Side-chain swaps in a nanobody against a DUF306 domain-containing protein

Target, a DUF306 domain-containing protein from Bacteroidota: MLNIGCRPSDKINKAVGITKATLENTRWALTELRAETITVENKPYLMFAKKSMVVNGFGGCNQLAGSYEVSGQKLKLNNIAVTRMFCQENMAVENSFLESLQVINSYRILGHELHLLQNDVLIARFQLAN

Starting binder, a 114-residue nanobody (VHH): QVQLVESGGGLVQAGGSLRLSCAASGSVSRGFFMGWYRQAPGKQRELVAAISFLRIAYYADSVKGRFTLSRDNAKNTVYLQMNSLKPEDTAVYYCNVMDGSDYWGQGTQVTVSS

Predicted structure:
Amino acid sequence: MLNIGCRPSDKINKAVGITKATLENTRWALTELRAETITVENKPYLMFAKKSMVVNGFGGCNQLAGSYEVSGQKLKLNNIAVTRMFCQENMAVENSFLESLQVINSYRILGHELHLLQNDVLIARFQLAN
Amino acid sequence: QVQLVESGGGLVQAGGSLRLSCAASGSVSRGFFMGWYRQAPGKQRELVAAISFLRIAYYADSVKGRFTLSRDNAKNTVYLQMNSLKPEDTAVYYCNVMDGSDYWGQGTQVTVSS
């Protein structure tokens, strides 16, 4: 017997009056990258602008921007540009994040989480943020 | 090929103002970041301000509140308004455009006398 009713995350969202998250025009804060939890205060994030098809974000030290293509669950980020600052604490997280963005090819949204995948393998998890 | 034309540098007294401009010509389609870096003698080139294609501006802490960066996407031009200039702002200022590739201007000297 299949339970096709509400998932736990759907019930929590409705209880607090939160609408379903969409990829576009939403701030996604990185919580996990290549199976490692992100614990830094200044978490990397992404925001996908719908009309311009531009992605903007933060890698932990530097600002990033580029274009994206989306079709169904397929997603590709292109031409990622990054400002050139050095930060002692966050460069390793930023470099890993930027390398990972180059290989993702799909996404899914589960409640308030964005998942970026490479060939169906989870690469990065994001939480909806303000 | 992309070319960057910088203007607006010069000599100014401390407390004064200058406005730098940089026009990108050639095959720039979006300029995902445009902005300014600076290099003082004996120092490394450092970010001053960068502005995204969506016109969201980012500033180094040393210039916040004094400098304002803006862009005109139709003209592929970026402007840096520099107010309350200090002698430590003295440097060569380089325009930068990132549009899949990384482009730099030749630099313009800003000198702030005490």

The site spans target strands carrying A49, V54, N56, Q63 and A65 to S67, and loops carrying S52, C61, N79 and A81 to M85. In the starting binder, CDR1 residues F32 and F33 cover the region around target A65, Y58 in CDR2 hydrogen-bonds to target Q63, and D102 in CDR3 forms a salt bridge with target R84. Numbering is sequential along each chain and follows no antibody scheme. All structures and binding outcomes are computed, not measured.

The first mutant combines F32L and Y58Q, and its predicted affinity is sharply up. Binder F32 lay across target A65, G66, S67 and N79, whereas the smaller leucine meets V54 and G66. Binder Y58 engaged only target Q63, while glutamine hydrogen-bonds to T83 and the backbone of C61 and Q63, and rests against Q63 and M85. Binder M98 loses contact with target R84. A flexible amide plausibly suits these polar groups, but neither swap can be credited alone. Both are carried forward.

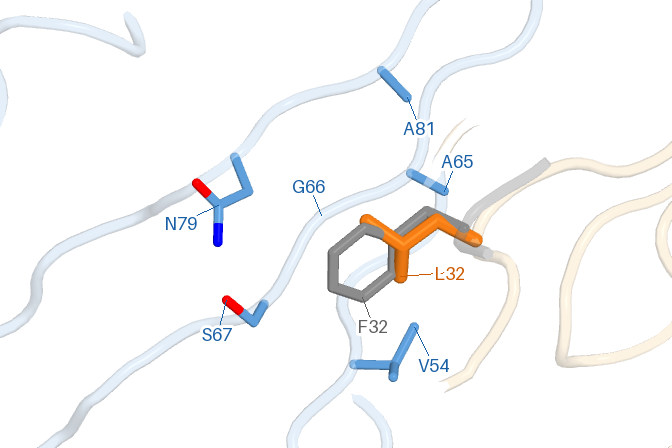
F32L near target V54, A65, G66 and N79, with the old side chain gray, the new one orange and target residues blue. The close-ups each come from a single predicted structure, whose polar contacts are dashed; only those that persist from model to model count as bonds in the text.

The L54F mutant is predicted to underperform the best design so far by a wide margin. In CDR2, either side chain contacts target A49, V54 and N56. Binder L32 gains contact with target A65, but binder S52 loses its hydrogen bond to target N56, suggesting that the ring disturbs its neighbours without finding new partners. L54 stays.

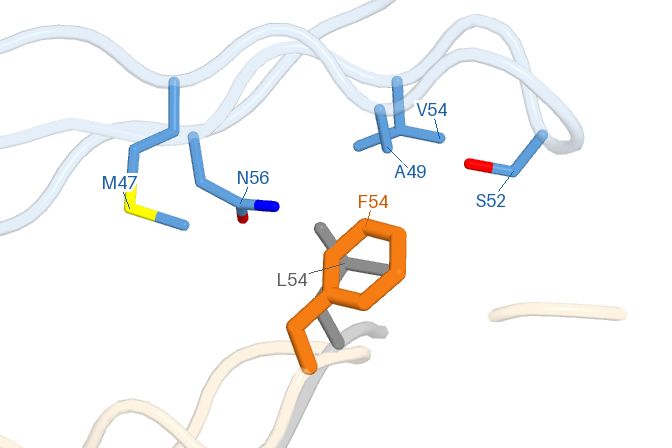
L54F beside target A49, V54 and N56.

A50G probably makes no difference to predicted binding. This CDR2 position only grazes target T83 with or without its methyl group. A hydrogen bond appears between binder N96 and target R84 without evident benefit, and the swap is not kept.

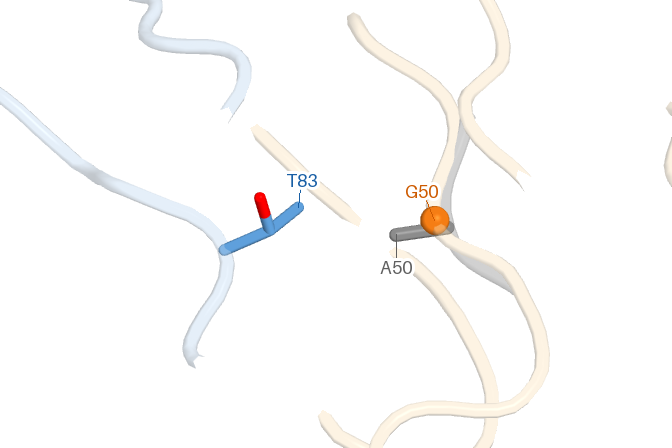
A50G next to target T83.

Assessed with S52T, the binder is expected to perform like the best design so far. Threonine preserves this CDR2 residue's hydroxyl and its hydrogen bond to target N56, and also packs against that residue. Binder F33 and L47 gain contacts with target V82 and T83, respectively, but the added packing brings no clear advantage. Serine is retained.

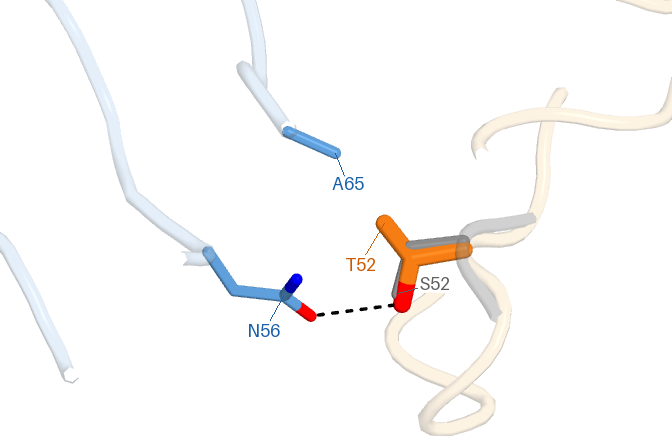
Binder S52T with target N56 and A65.

When F53P and D102S are introduced, the modelled complex is far weaker. Binder F53 in CDR2 only brushed target S52 and V54, while D102 paired with target R84. The mutant cannot be placed reliably, so its contacts are unknown. Proline may distort the loop and serine cannot supply the negative charge, so either could be responsible. Both are discarded.

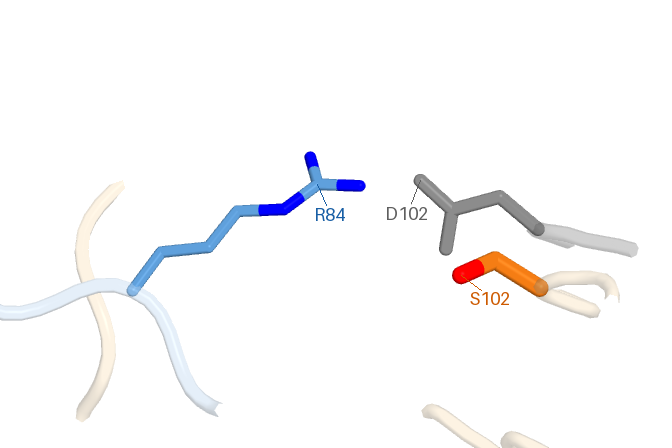
D102S beside target R84.

Together, F33Y and L54Y greatly lower predicted affinity. Binder F33 sat against target Q63, L64, A65, A81 and T83, and binder L54 against target A49, V54 and N56. No dependable complex emerges for the mutant. A buried hydroxyl at 33 could be costly, and a ring at 54 was already unfavorable in L54F, but the effects cannot be separated. Neither swap is kept.

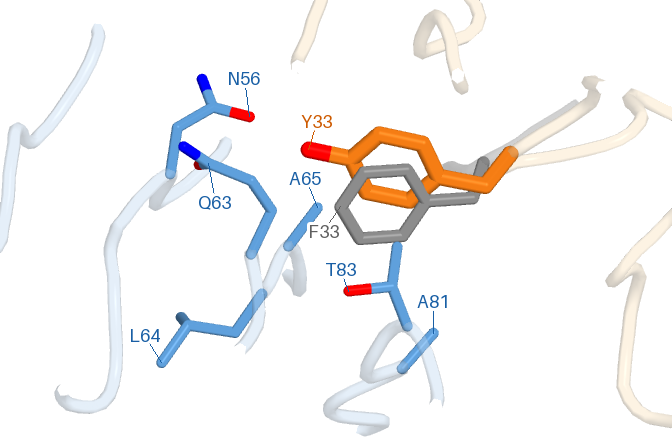
F33Y among target Q63, L64, A65, A81 and T83.

For R30T, predicted affinity is flat. The CDR1 arginine hydrogen-bonded to the backbone of target S52 and leaned on V54, whereas threonine makes no lasting contact. Binder L32 picks up target A65. The arginine's contacts appear dispensable, though with nothing gained it stays.

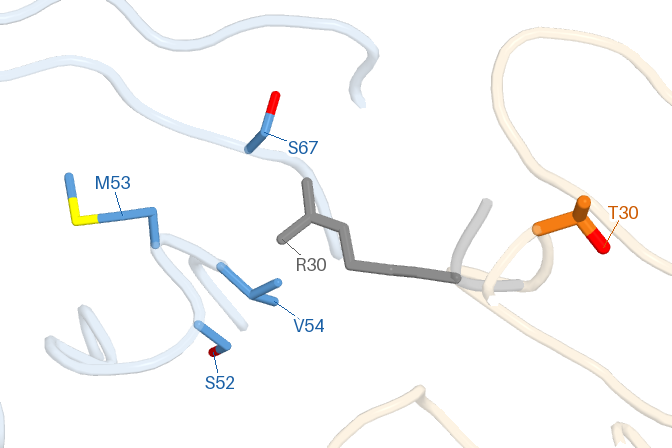
R30T near target S52, M53 and V54.

The L32S mutant's computed binding parallels that of the best design so far. Leucine's packing against target V54 and G66 gives way to a glancing contact with A65. Binder R30 also loses its bond to target S52, and binder L54 its contact with target A49. Position 32 seems not to need a hydrophobic side chain, but leucine is retained.

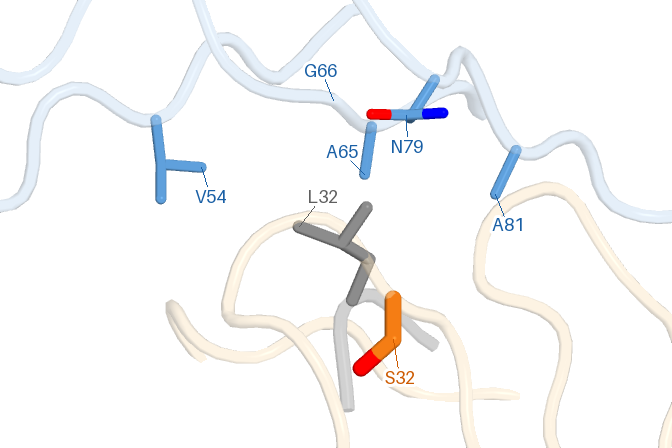
L32S near target V54, A65 and G66.

Q58H is predicted to impair binding. Histidine still touches and hydrogen-bonds to target Q63, but lacks glutamine's bonds to T83 and the C61 backbone and its contact with M85. Like the original tyrosine, the rigid ring seems unable to bridge these groups as an amide can. Q58 stays.

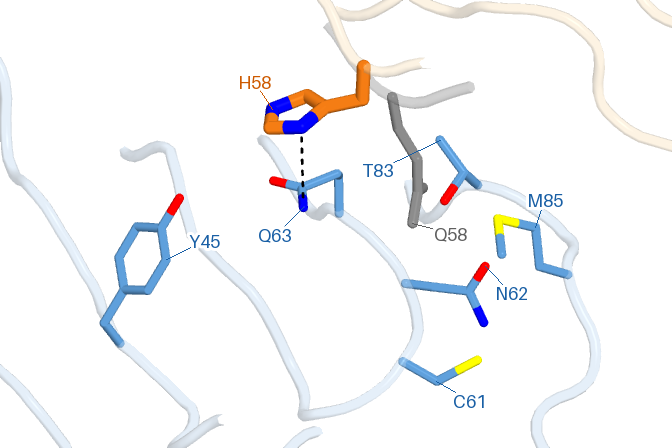
Q58H among target C61, Q63, T83 and M85.

Assessed with R30S, the modelled binder performs like the best design so far. Serine gives up the contacts with target S52 and V54 and forms no stable replacement. This echoes R30T and suggests that position 30 contributes little. The swap is not adopted.

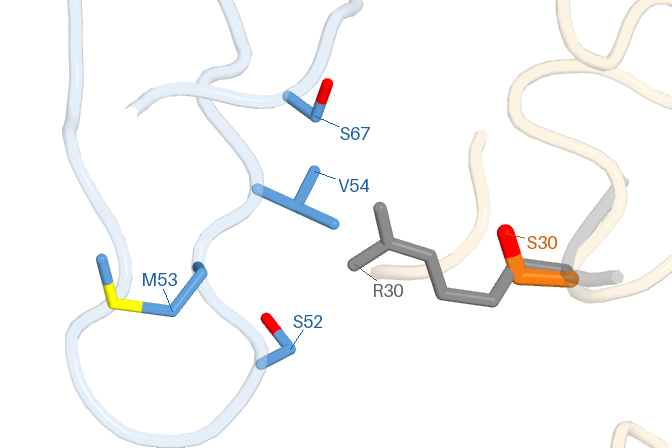
R30S near target S52, M53 and V54.

When M98Q is introduced, the predicted complex is tighter. In CDR3, methionine lay against target A81 and V82. Glutamine, of similar length, keeps the A81 contact and hydrogen-bonds to the V82 backbone. Satisfying a main-chain polar group in this loop plausibly explains the gain, and M98Q is carried forward.

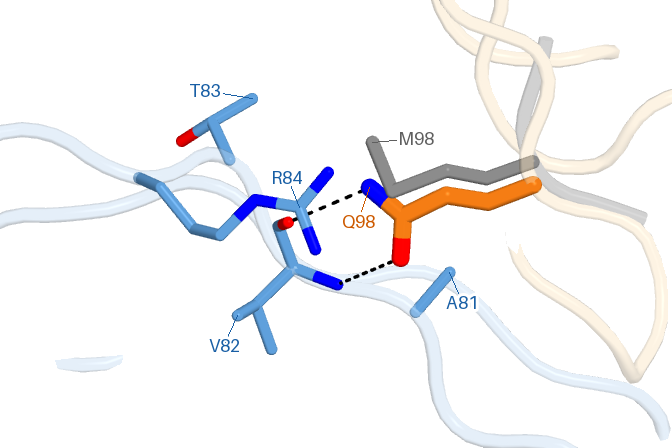
M98Q along target A81, V82, T83 and R84.

Pairing F33Y with F53W sharply lowers computed affinity. Binder F33 covered the target patch from Q63 to A65 and A81 to T83, while F53 lightly touched target S52 and V54. The mutant finds no convincing binding position. Both mutants containing F33Y fare badly, which casts suspicion on the hydroxyl, but each also enlarges a CDR2 residue. Both swaps are dropped.

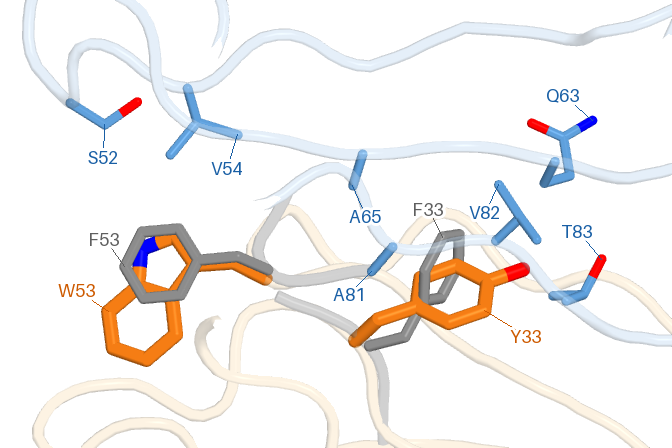
F33Y and F53W laid onto the earlier design's pose, with target S52, V54, Q63, A65 and A81.

For Q98W, predicted affinity is steeply down. Tryptophan lies against target N79 and A81 but forfeits the bond to the V82 backbone. Elsewhere, binder Y37 gains a hydrogen bond to target R84, binder F53 gains contact with target S52, and binder L32 loses target N79. These changes apparently cannot offset the lost bond or the added bulk, and Q98 stays.

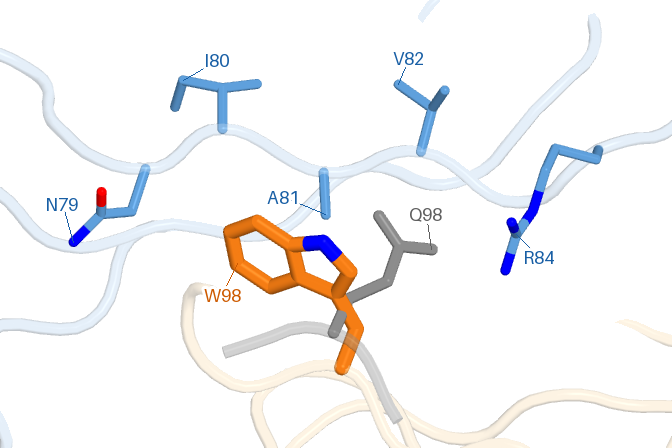
Q98W beside target N79, A81, V82 and R84.

The F33L mutant is predicted to outperform the best design so far. Leucine keeps the contacts with target Q63, A65, A81 and V82 and gives up L64 and T83. Binder I56 gains a backbone hydrogen bond to target Q63, and binder L47 and F53 now meet target T83 and S52, respectively, although binder Q58 loses target M85. A smaller hydrophobic residue may let the surrounding surface settle closer. F33L is carried forward.

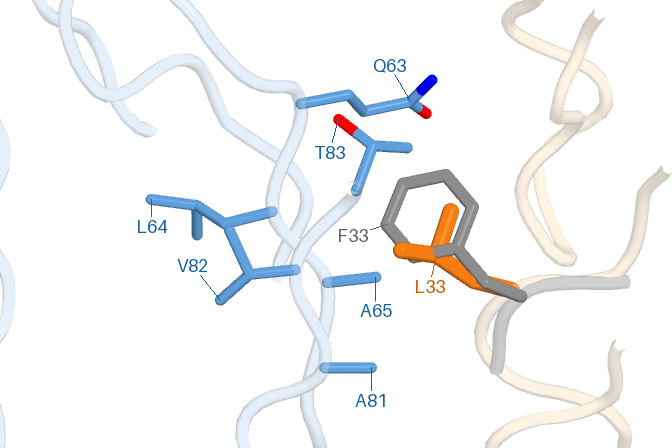
F33L among target Q63, A65, A81, V82 and T83.

L33S is expected to impair binding severely. Leucine filled the space against target Q63, A65, A81 and V82, and with serine no reliable arrangement is found. Serine is probably too small and polar for this largely nonpolar patch, so leucine remains.

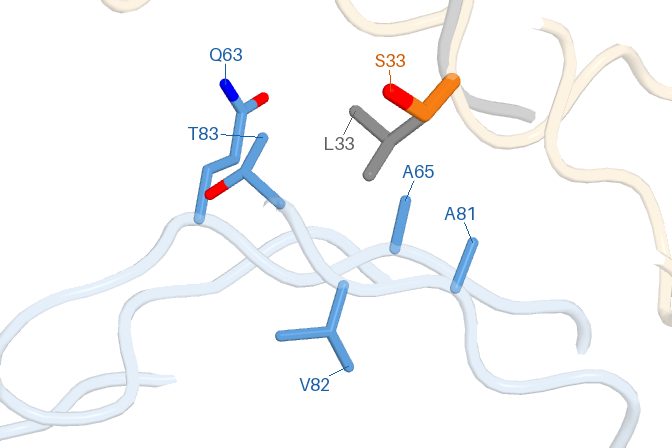
L33S laid onto the earlier design's pose, with target Q63, A65, A81 and V82.

Assessed with Q98L, the binder is predicted to fall far below the best design so far. Leucine cannot reproduce glutamine's bond to the target V82 backbone, and the mutant has no trustworthy docked structure. Methionine also lacked that bond yet was tolerated, so leucine's shorter, branched shape may matter too. The swap is rejected.

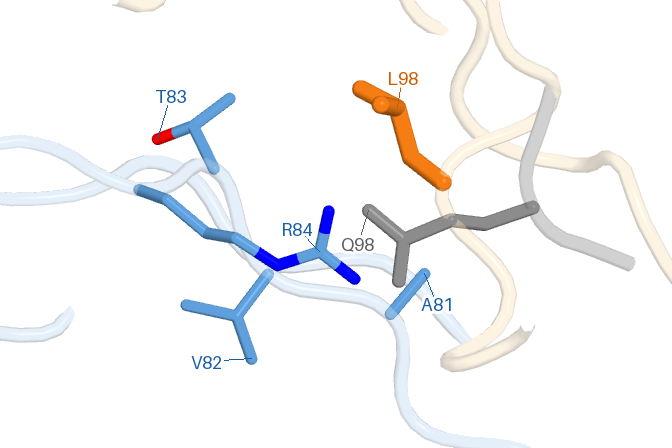
Q98L laid onto the earlier design's pose, with target A81, V82, T83 and R84.

The best design overall carries F32L, F33L, Y58Q and M98Q. Its interface is modelled with confidence, and it is predicted to bind far better than the starting nanobody.

Final sequence: QVQLVESGGGLVQAGGSLRLSCAASGSVSRGLLMGWYRQAPGKQRELVAAISFLRIAQYADSVKGRFTLSRDNAKNTVYLQMNSLKPEDTAVYYCNVQDGSDYWGQGTQVTVSS

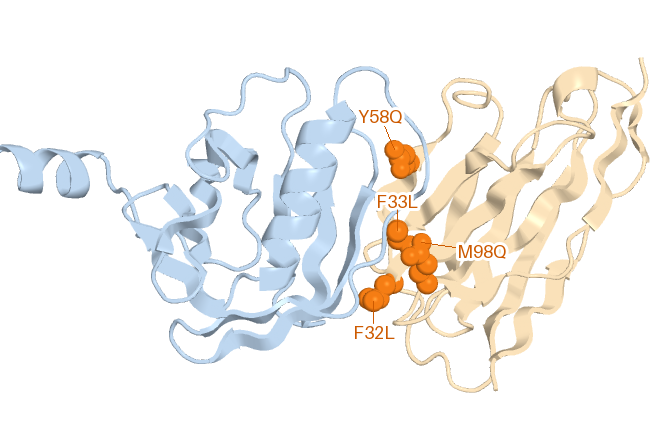
The final complex, with the target pale blue, the binder pale orange and side chains that differ from the start as orange spheres.

The predictions favor a binder with a moderately sized hydrophobic residue supported by flexible amides that reach the target's backbone. At binder position 33, leucine suits the patch around target A65, A81 and V82 better than phenylalanine and far better than serine. Glutamine is preferred at 58, where it links target C61, Q63 and T83, and at 98, where it bonds to target V82. Leucine is favored at 54, and either serine or threonine at binder 52 maintains the bond to target N56. The salt bridge from binder D102 to target R84 seems worth preserving, although it is never tested alone. Binder positions 30, 32 and 50 tolerate the smaller residues tried.

The predictions argue against rings at binder positions 54, 58 and 98, leucine at 98 and serine at 33. Tyrosine at 33 and proline or tryptophan at 53 are also suspect, though that evidence comes only from paired swaps.